Biochemist: Which surface does this nanobody cover on its target, a TetR family transcriptional regulator?

Target: MQDRAGTTRAQILAAAAQLFDERGYAGTSISDITERSGHTSGAIYFHFTGKENLARAVVQAHFAAWPPLVAGCAGRFAAPLEELVGLSFAVARAFRDDALVRGGARLWAERLPAVDPFPTPFVGWIETVEALLIQARGHGDLSPSVDPPKAARAIIMAFFGLHSVSEAFDGRAHIEEDLTGLWRLLLPTLQVRPAAEAALSRVRIVLGTEAETETETEAQAQAGTDTDTETDAEREPGAESKQSWPQARSTRMQPSR

Starting nanobody: AVQLQASGGGFVQPGGSLRLSCAASGFSSLLILDGWFRQAPGKEREFVSSINPVLGSTNYADSVKGRFTISRDNSKNTVYLQMNSLRAEDTATYYCAKGFLFPWGDYFAYWGQGTQVTVSS

A model of the two together, with the target as the first chain:
């Protein structure tokens, strides 16, 4: 049975994420969220108890977006450096296209008390990149001059710098082009045998970026706007307060340190 | 596509030993964690052990610490579970899994079909 309270909760969460992204935590009021969401303050307090818990839910939704995004890239590339490149584009698209991803990142960057229980995503991202670089070395693809721990930190710093500048400049409208340019600089220093254009071309084919651009033009001429949204219309309110956590259970919540 | 094949199960008496293997086919550098899980009939699947090759760390459920050892052979893309001092309560289907790590938890995305371990006198 579909629960109208669950649909209301999702609409409030989305509106809050947009406003937190645009204005930050302090710059967003419950009144702003009622106006953006079309729901009463009573509904907001019923579903989230208050602004702080709403901000926590947005941060939780941000973190919950990452496991399926990473799983969607896994096994689609033969080479570890190409998996890294592919993951970086999937992340860029998520930030460009999803207000929950952006709003949660904004709240995380503000270091609110509501997000203190959540670990910093940089550590996990740096470890993921380091693991990919170590595996690239085992695969014979990584330049011997590269130090994986230091390179992983540098790559993550470069990604966040790129995202910050792209957001400020044009709302990430051209972030994939910017990221392509960054990889053209980085891949030759990482690869034992520089082949940045070949790697980028293979990633574009796997992710479908080239075909989507041409198909969008033809589809606009042909089909109008038929959007068959997936009927994942209902998010289980099982995420009531603790709901941002995926049920794909992990022992990582008992971190190894 | 990443595929996992677990093997090495069988019948063993209490106090005995078994070694499970999980061979992976397909390539994915994002899947840095290897894990073993088990499920007894009528019970929920439970964590047994995991290994993280980047950190070199291993983790064990309390119920198996000191008896089970996880290891990995990178050249064969195979993870092992050495099970010693087996008890009747270890009877279960054992599943291997591959996943990735995040600061908020491990996520095991790919699962083997399982191999049966039966410990009975």
């Amino acid at each position: 049975m579909q629960d109208r309270a669950g649909t209301t909760r999702a609409q409030i969460l989305a509106a809050a994420a947009q406003l937190f992204d645009e204005r930050g935590y302090a710059g967003t009021s419950i009144s702003d969220i009622t106006e953006r969401s079309g729901h009463t303050s009573g509904a907001i307090y019923f579903h989230f108890t208050g602004k702080e818990n709403l901000a926590r839910a947005v941060v939780q939704a941000h973190f919950a977006a990452w496991p399926p995004l990473v799983a969607g890239c896994a096994g689609r590339f033969a080479a570890p450096l190409e998996e890294l490149v592919g993951l970086s584009f999937a992340v860029a698209r998520a930030f460009r296209d999803d207000a929950l991803v952006r709003g949660g990142a904004r709240l995380w960057a503000e270091r609110l008390p509501a997000v203190d229980p959540f670990p910093t995503p940089f550590v996990g991202w740096i470890e993921t990149v380091e693991a990919l670089l170590i595996q690239a070395r085992g695969h014979g693809d990584l330049s011997p001059s590269v130090d994986p721990p230091k390179a992983a930190r540098a790559i993550i710093m470069a990604f966040f710098g790129l995202h910050s500048v792209s957001e400020a400049f044009d709302g990430r409208a051209h972030i994939e082009e910017d990221l392509t340019g960054l990889w053209r600089l980085l891949l030759p220093t990482l690869q034992v045998r520089p082949a940045a254009e070949a790697a980028l071309s293979r990633v574009r084919i796997v992710l479908g970026t080239e075909a989507e651009t041409e198909t969008e033009t033809e589809a606009q001429a042909q089909a109008g706007t038929d959007t068959d949204t997936e009927t994942d219309a209902e998010r289980e309110p099982g995420a009531e307060s603790k709901q941002s956590w995926p049920q794909a259970r992990s022992t990582r919540m008992q971190p190894s340190r | 596509a990443v595929q996992l094949q677990a093997s090495g199960g069988g019948f063993v008496q209490p106090g005995g030993s078994l070694r499970l293997s999980c061979a992976a086919s397909g390539f994915s550098s994002l899947l840095i964690l290897d894990g073993w899980f088990r499920q007894a009939p009528g019970k929920e699947r439970e964590f047994v052990s995991s290994i993280n090759p980047v950190l070199g760390s291993t983790n064990y459920a309390d119920s198996v610490k000191g008896r089970f050892t996880i290891s990995r052979d990178n050249s064969k893309n195979t993870v092992y579970l050495q099970m010693n001092s087996l008890r009747a309560e270890d009877t279960a289907t054992y599943y291997c899994a591959k996943g990735f790590l995040f600061p908020w938890g491990d996520y095991f995305a790919y699962w083997g079909q399982g191999t049966q371990v039966t410990v009975s006198s």

Structural biologist: A mostly helical, largely nonpolar face. CDR1 lies around target A74, E83 and Q135, CDR2 meets A131, and CDR3 covers W66, P67 and their neighbours. All structures and binding changes here are computed predictions rather than measurements. Numbering is sequential along each chain, not by an antibody scheme.

Biochemist: What does the binder edit W104R do?

Structural biologist: W104, in CDR3, rests against target F63, W66 and P119. With arginine, the modelled interaction gets much weaker. No reliable pose emerges; this nonpolar patch probably accommodates charge poorly.

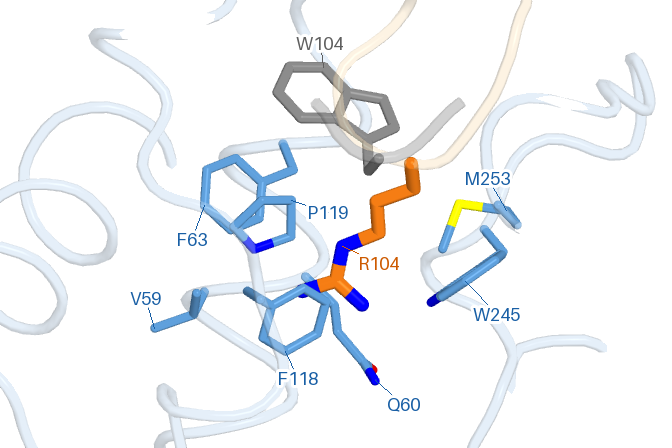
W104R overlaid on the earlier pose, with the old side chain gray, the new one orange, and target residues including F63 and P119 blue. In every panel, a dashed line is a polar contact in that particular model; the text counts only contacts that most of the models share.

Biochemist: And W104K, at that same patch?

Structural biologist: Again the modelled interaction is much weaker, and the binder cannot be placed with confidence. Lysine likely poses the same problem.

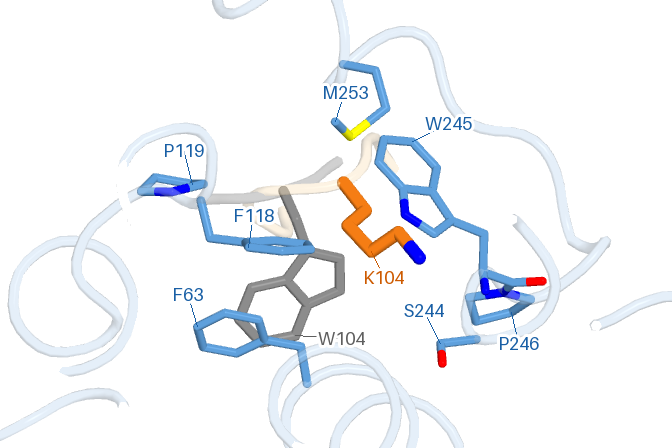
W104K overlaid on the earlier pose, near target F63, F118 and P119.

Biochemist: What about S29F, in CDR1?

Structural biologist: S29 touches target P80 and Q135, and its backbone hydrogen-bonds to E83 and Q135. Predicted strength hardly changes. Phenylalanine reaches target A78, A79 and H139 but loses the bond to E83, perhaps an even trade.

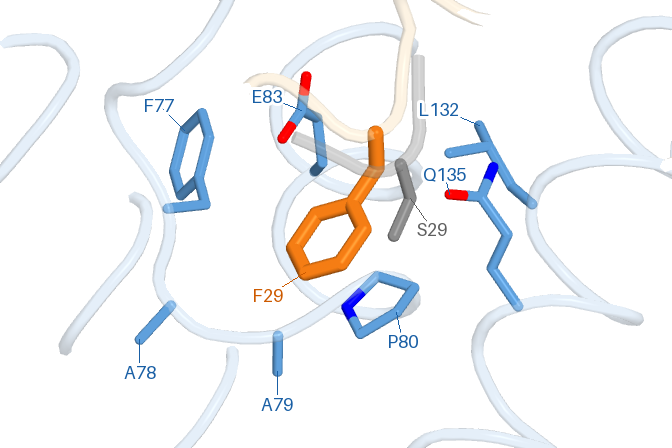
S29F beside target A78, P80, E83 and Q135.

Biochemist: And nearby F27M?

Structural biologist: F27 leans on target H139. The modelled interaction stays about level. Methionine only grazes target G75 in a shifted pose, suggesting that the ring's contact is dispensable.

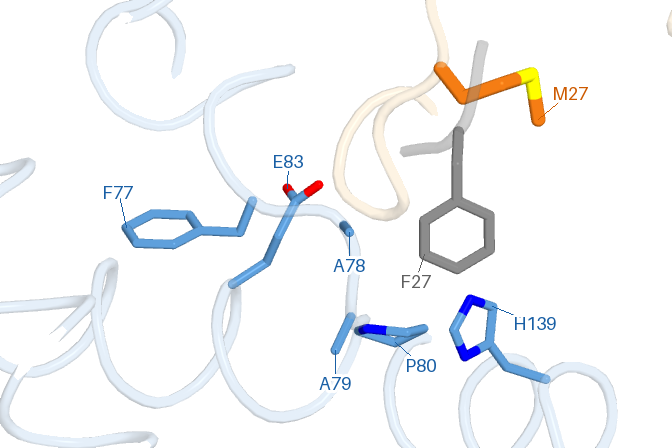
F27M near target F77, P80 and H139.

Biochemist: How does S28H fare?

Structural biologist: S28 touches target A74 and hydrogen-bonds to E83 and the G75 backbone. Histidine weakens the modelled interaction, leaving the pose uncertain. A ring probably cannot fit where the small hydroxyl makes those bonds.

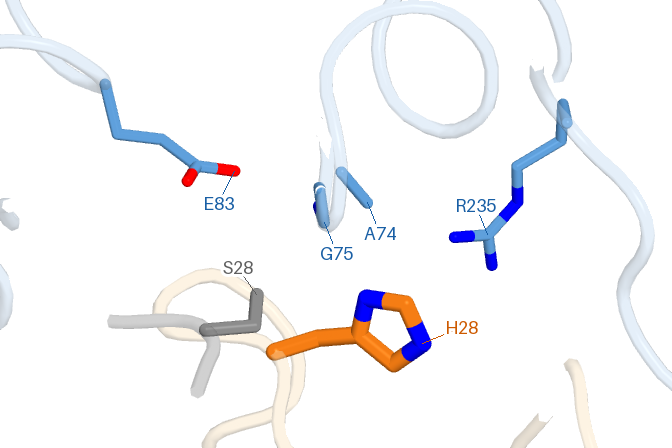
S28H beside target A74, G75 and E83.

Biochemist: Back in CDR3, what about P103L?

Structural biologist: P103 sits against target P119 and G124. Predicted binding is essentially unchanged, so the starting design remains the incumbent. Leucine moves onto target F63, W66 and W125, apparently exchanging one patch for another.

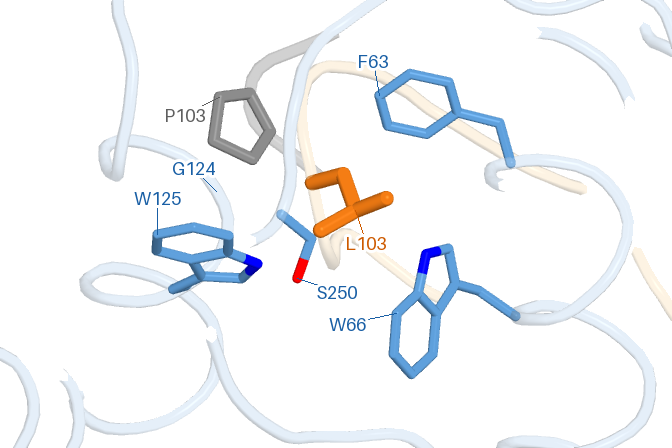
P103L near target F63, W66 and W125, with the old binder overlaid on the new pose.

Biochemist: What happens with W104G?

Structural biologist: It removes the ring lying against target F63, W66 and P119. The modelled interaction gets stronger, and this becomes the incumbent. Glycine scarcely touches the target, but the binder shifts: its L55 meets target A131 and its P103 meets F63, although its S29 and L30 lose backbone bonds to E83. Glycine may let the loop settle in a way that tryptophan, arginine and lysine do not.

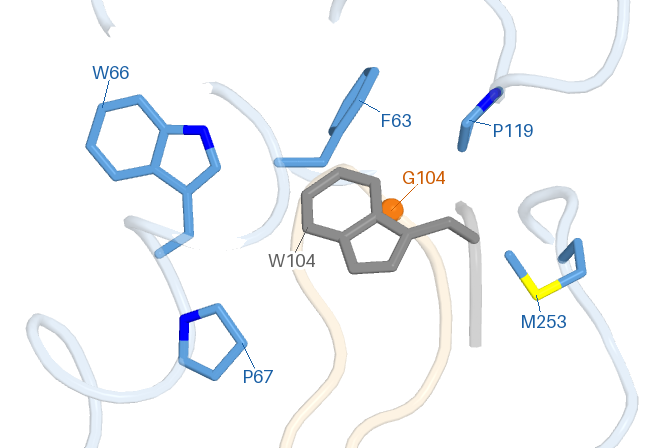
W104G beside target F63, W66 and P119.

Biochemist: What about I32H/L101N together?

Structural biologist: Binder I32 touches target A131, while binder L101 lies against E127 and hydrogen-bonds through its backbone to T128. The pair makes the modelled interaction much weaker. The A131 contact and T128 bond persist, but N101 leaves E127, and binder L55 leaves E127 and A131. Lost nonpolar packing is a plausible cause, though neither edit can be singled out.

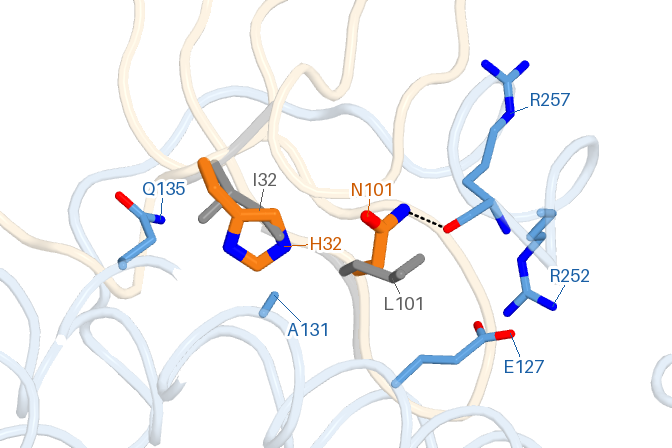
I32H/L101N near target E127, A131 and Q135.

Biochemist: And I32K alone, replacing the isoleucine against target A131?

Structural biologist: Predicted binding is far weaker than the incumbent's, with no dependable pose. Burying a charge near target A131 and L132 is probably costly.

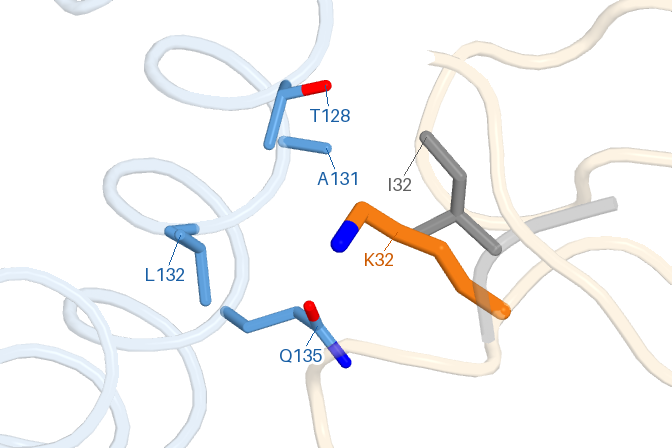
I32K beside target T128, A131 and L132.

Biochemist: What does A109L do in CDR3?

Structural biologist: A109 has no consistent target contact. Leucine strengthens the modelled interaction and joins W104G in the incumbent. It reaches target A71, so the longer side chain likely extends the nonpolar interface.

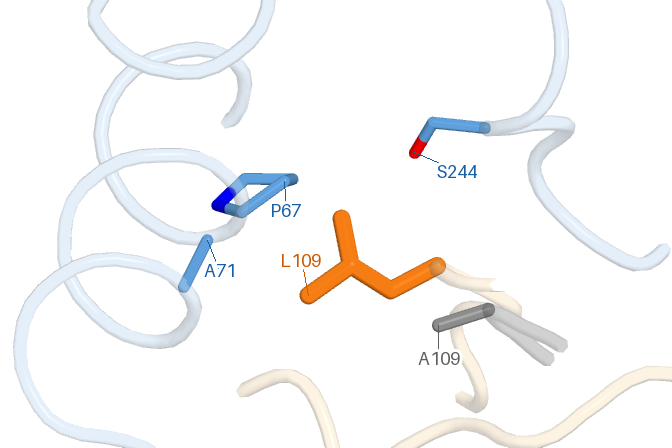
A109L beside target P67 and A71.

Biochemist: How about F102L?

Structural biologist: F102 rests on target W66. The modelled interaction holds steady, and the edit is not kept. Leucine touches target W66, P67 and V70. Binder F100 trades target P67 for A71 and A74, while binder L31 loses A74, so gains and losses may cancel.

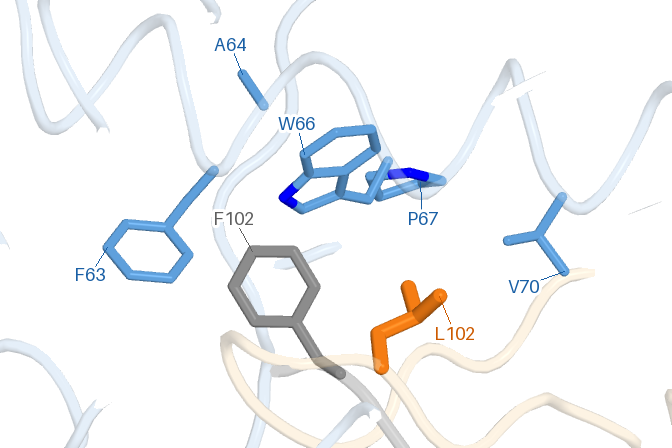
F102L beside target W66, P67 and V70.

Biochemist: And F102L/P103G?

Structural biologist: In the incumbent, F102 touches target W66, and P103 touches W66, W108 and W125. The modelled interaction becomes stronger, and both edits are carried forward. L102 now meets target W66, W125 and T128, while G103 makes only glancing contact. Binder Y107 gains target W66, and binder I32 leaves A131. Since F102L alone is neutral, glycine may free the loop to reseat the leucine, but no trial tests P103G alone.

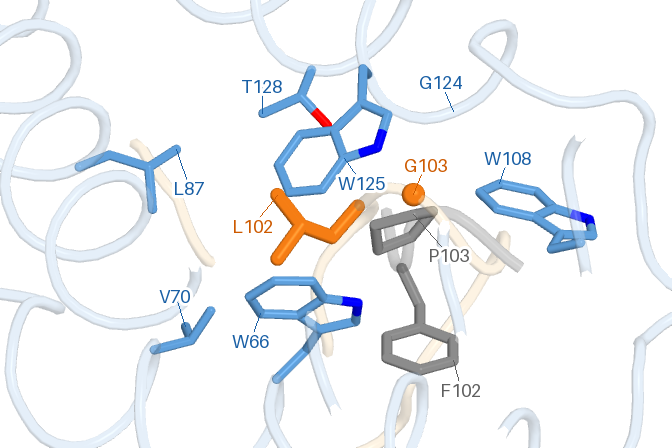
F102L/P103G among target W66, W108, W125 and T128.

Biochemist: What does L102T do, where leucine meets target W66, W125 and T128?

Structural biologist: It gives a weaker modelled interaction. Threonine keeps the tryptophans but loses T128, and binder Y107 comes off W66. The shorter, more polar side chain probably fills this site less well.

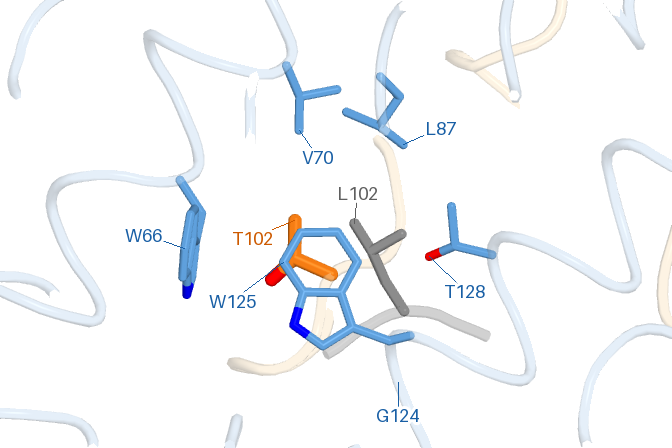
L102T beside target W66, W125 and T128.

Biochemist: And L31W, in CDR1?

Structural biologist: L31 lies against target A74. Predicted binding weakens. Tryptophan still touches A74, and binder I32 regains A131, but binder S28 and L109 lose their packing against A74 and A71, respectively. The bulk may nudge the binder off that stretch.

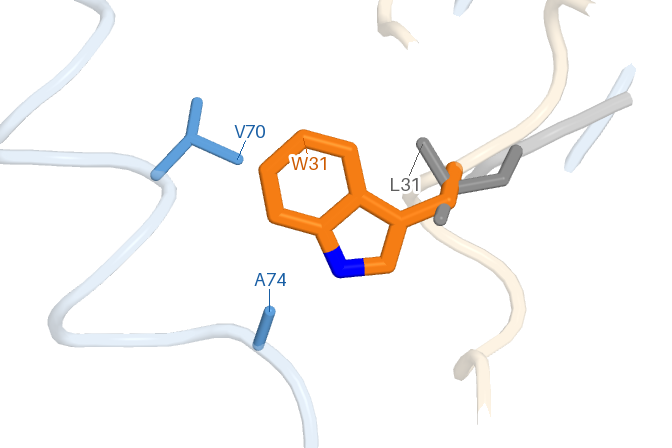
L31W beside target V70 and A74.

Biochemist: What about D106E, in CDR3?

Structural biologist: D106 only brushes target M253. The modelled interaction is about the same, so the incumbent stands. Glutamate finds no lasting partner, and binder L101 loses its contact with target E127. The position seems peripheral, and the charge is preserved.

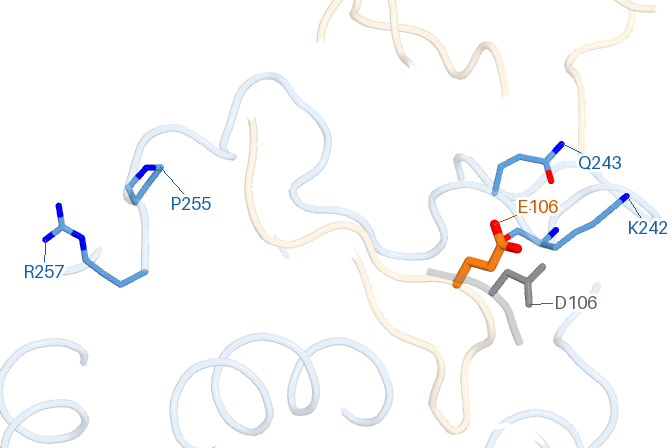
D106E near target K242, Q243, P255 and R257.

Biochemist: Which design comes out best overall?

Structural biologist: The one carrying F102L/P103G/W104G/A109L, all in CDR3. Its modelled interaction is much stronger than the starting design's, and its interface is predicted with confidence.

Its sequence: AVQLQASGGGFVQPGGSLRLSCAASGFSSLLILDGWFRQAPGKEREFVSSINPVLGSTNYADSVKGRFTISRDNSKNTVYLQMNSLRAEDTATYYCAKGFLLGGGDYFLYWGQGTQVTVSS

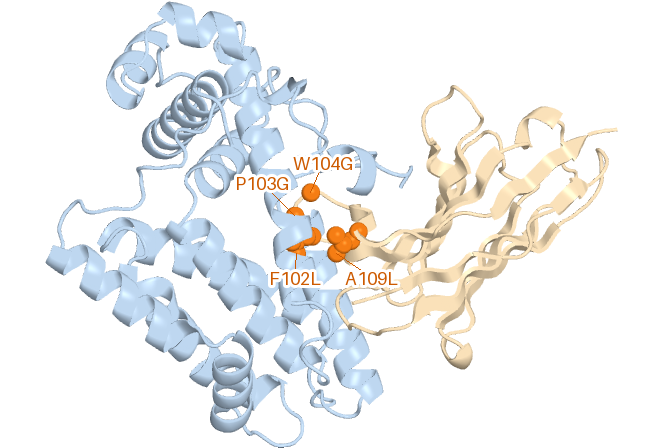
The final complex, target pale blue and binder pale orange, with F102L/P103G/W104G/A109L as orange spheres.

Biochemist: So what does this target want from a binder?

Structural biologist: The predictions favor nonpolar side chains spread over its helices. Binder F100 and Y107 cover target W66 and P67, and leucines at binder 101, 102 and 109 reach target E127, W125 and A71, respectively. Glycines at 103 and 104 suit this arrangement, probably by helping the loop settle. CDR2 adds V54 and L55 around target A131.

In CDR1, they favor a small hydrogen-bonding serine at 28, facing target G75 and E83, and retain leucines at 30 and 31 against target V70 and A74. They disfavor positive charge at binder 32 or 104, bulky rings at 28 or 31, threonine at 102, and the polar pair I32H/L101N.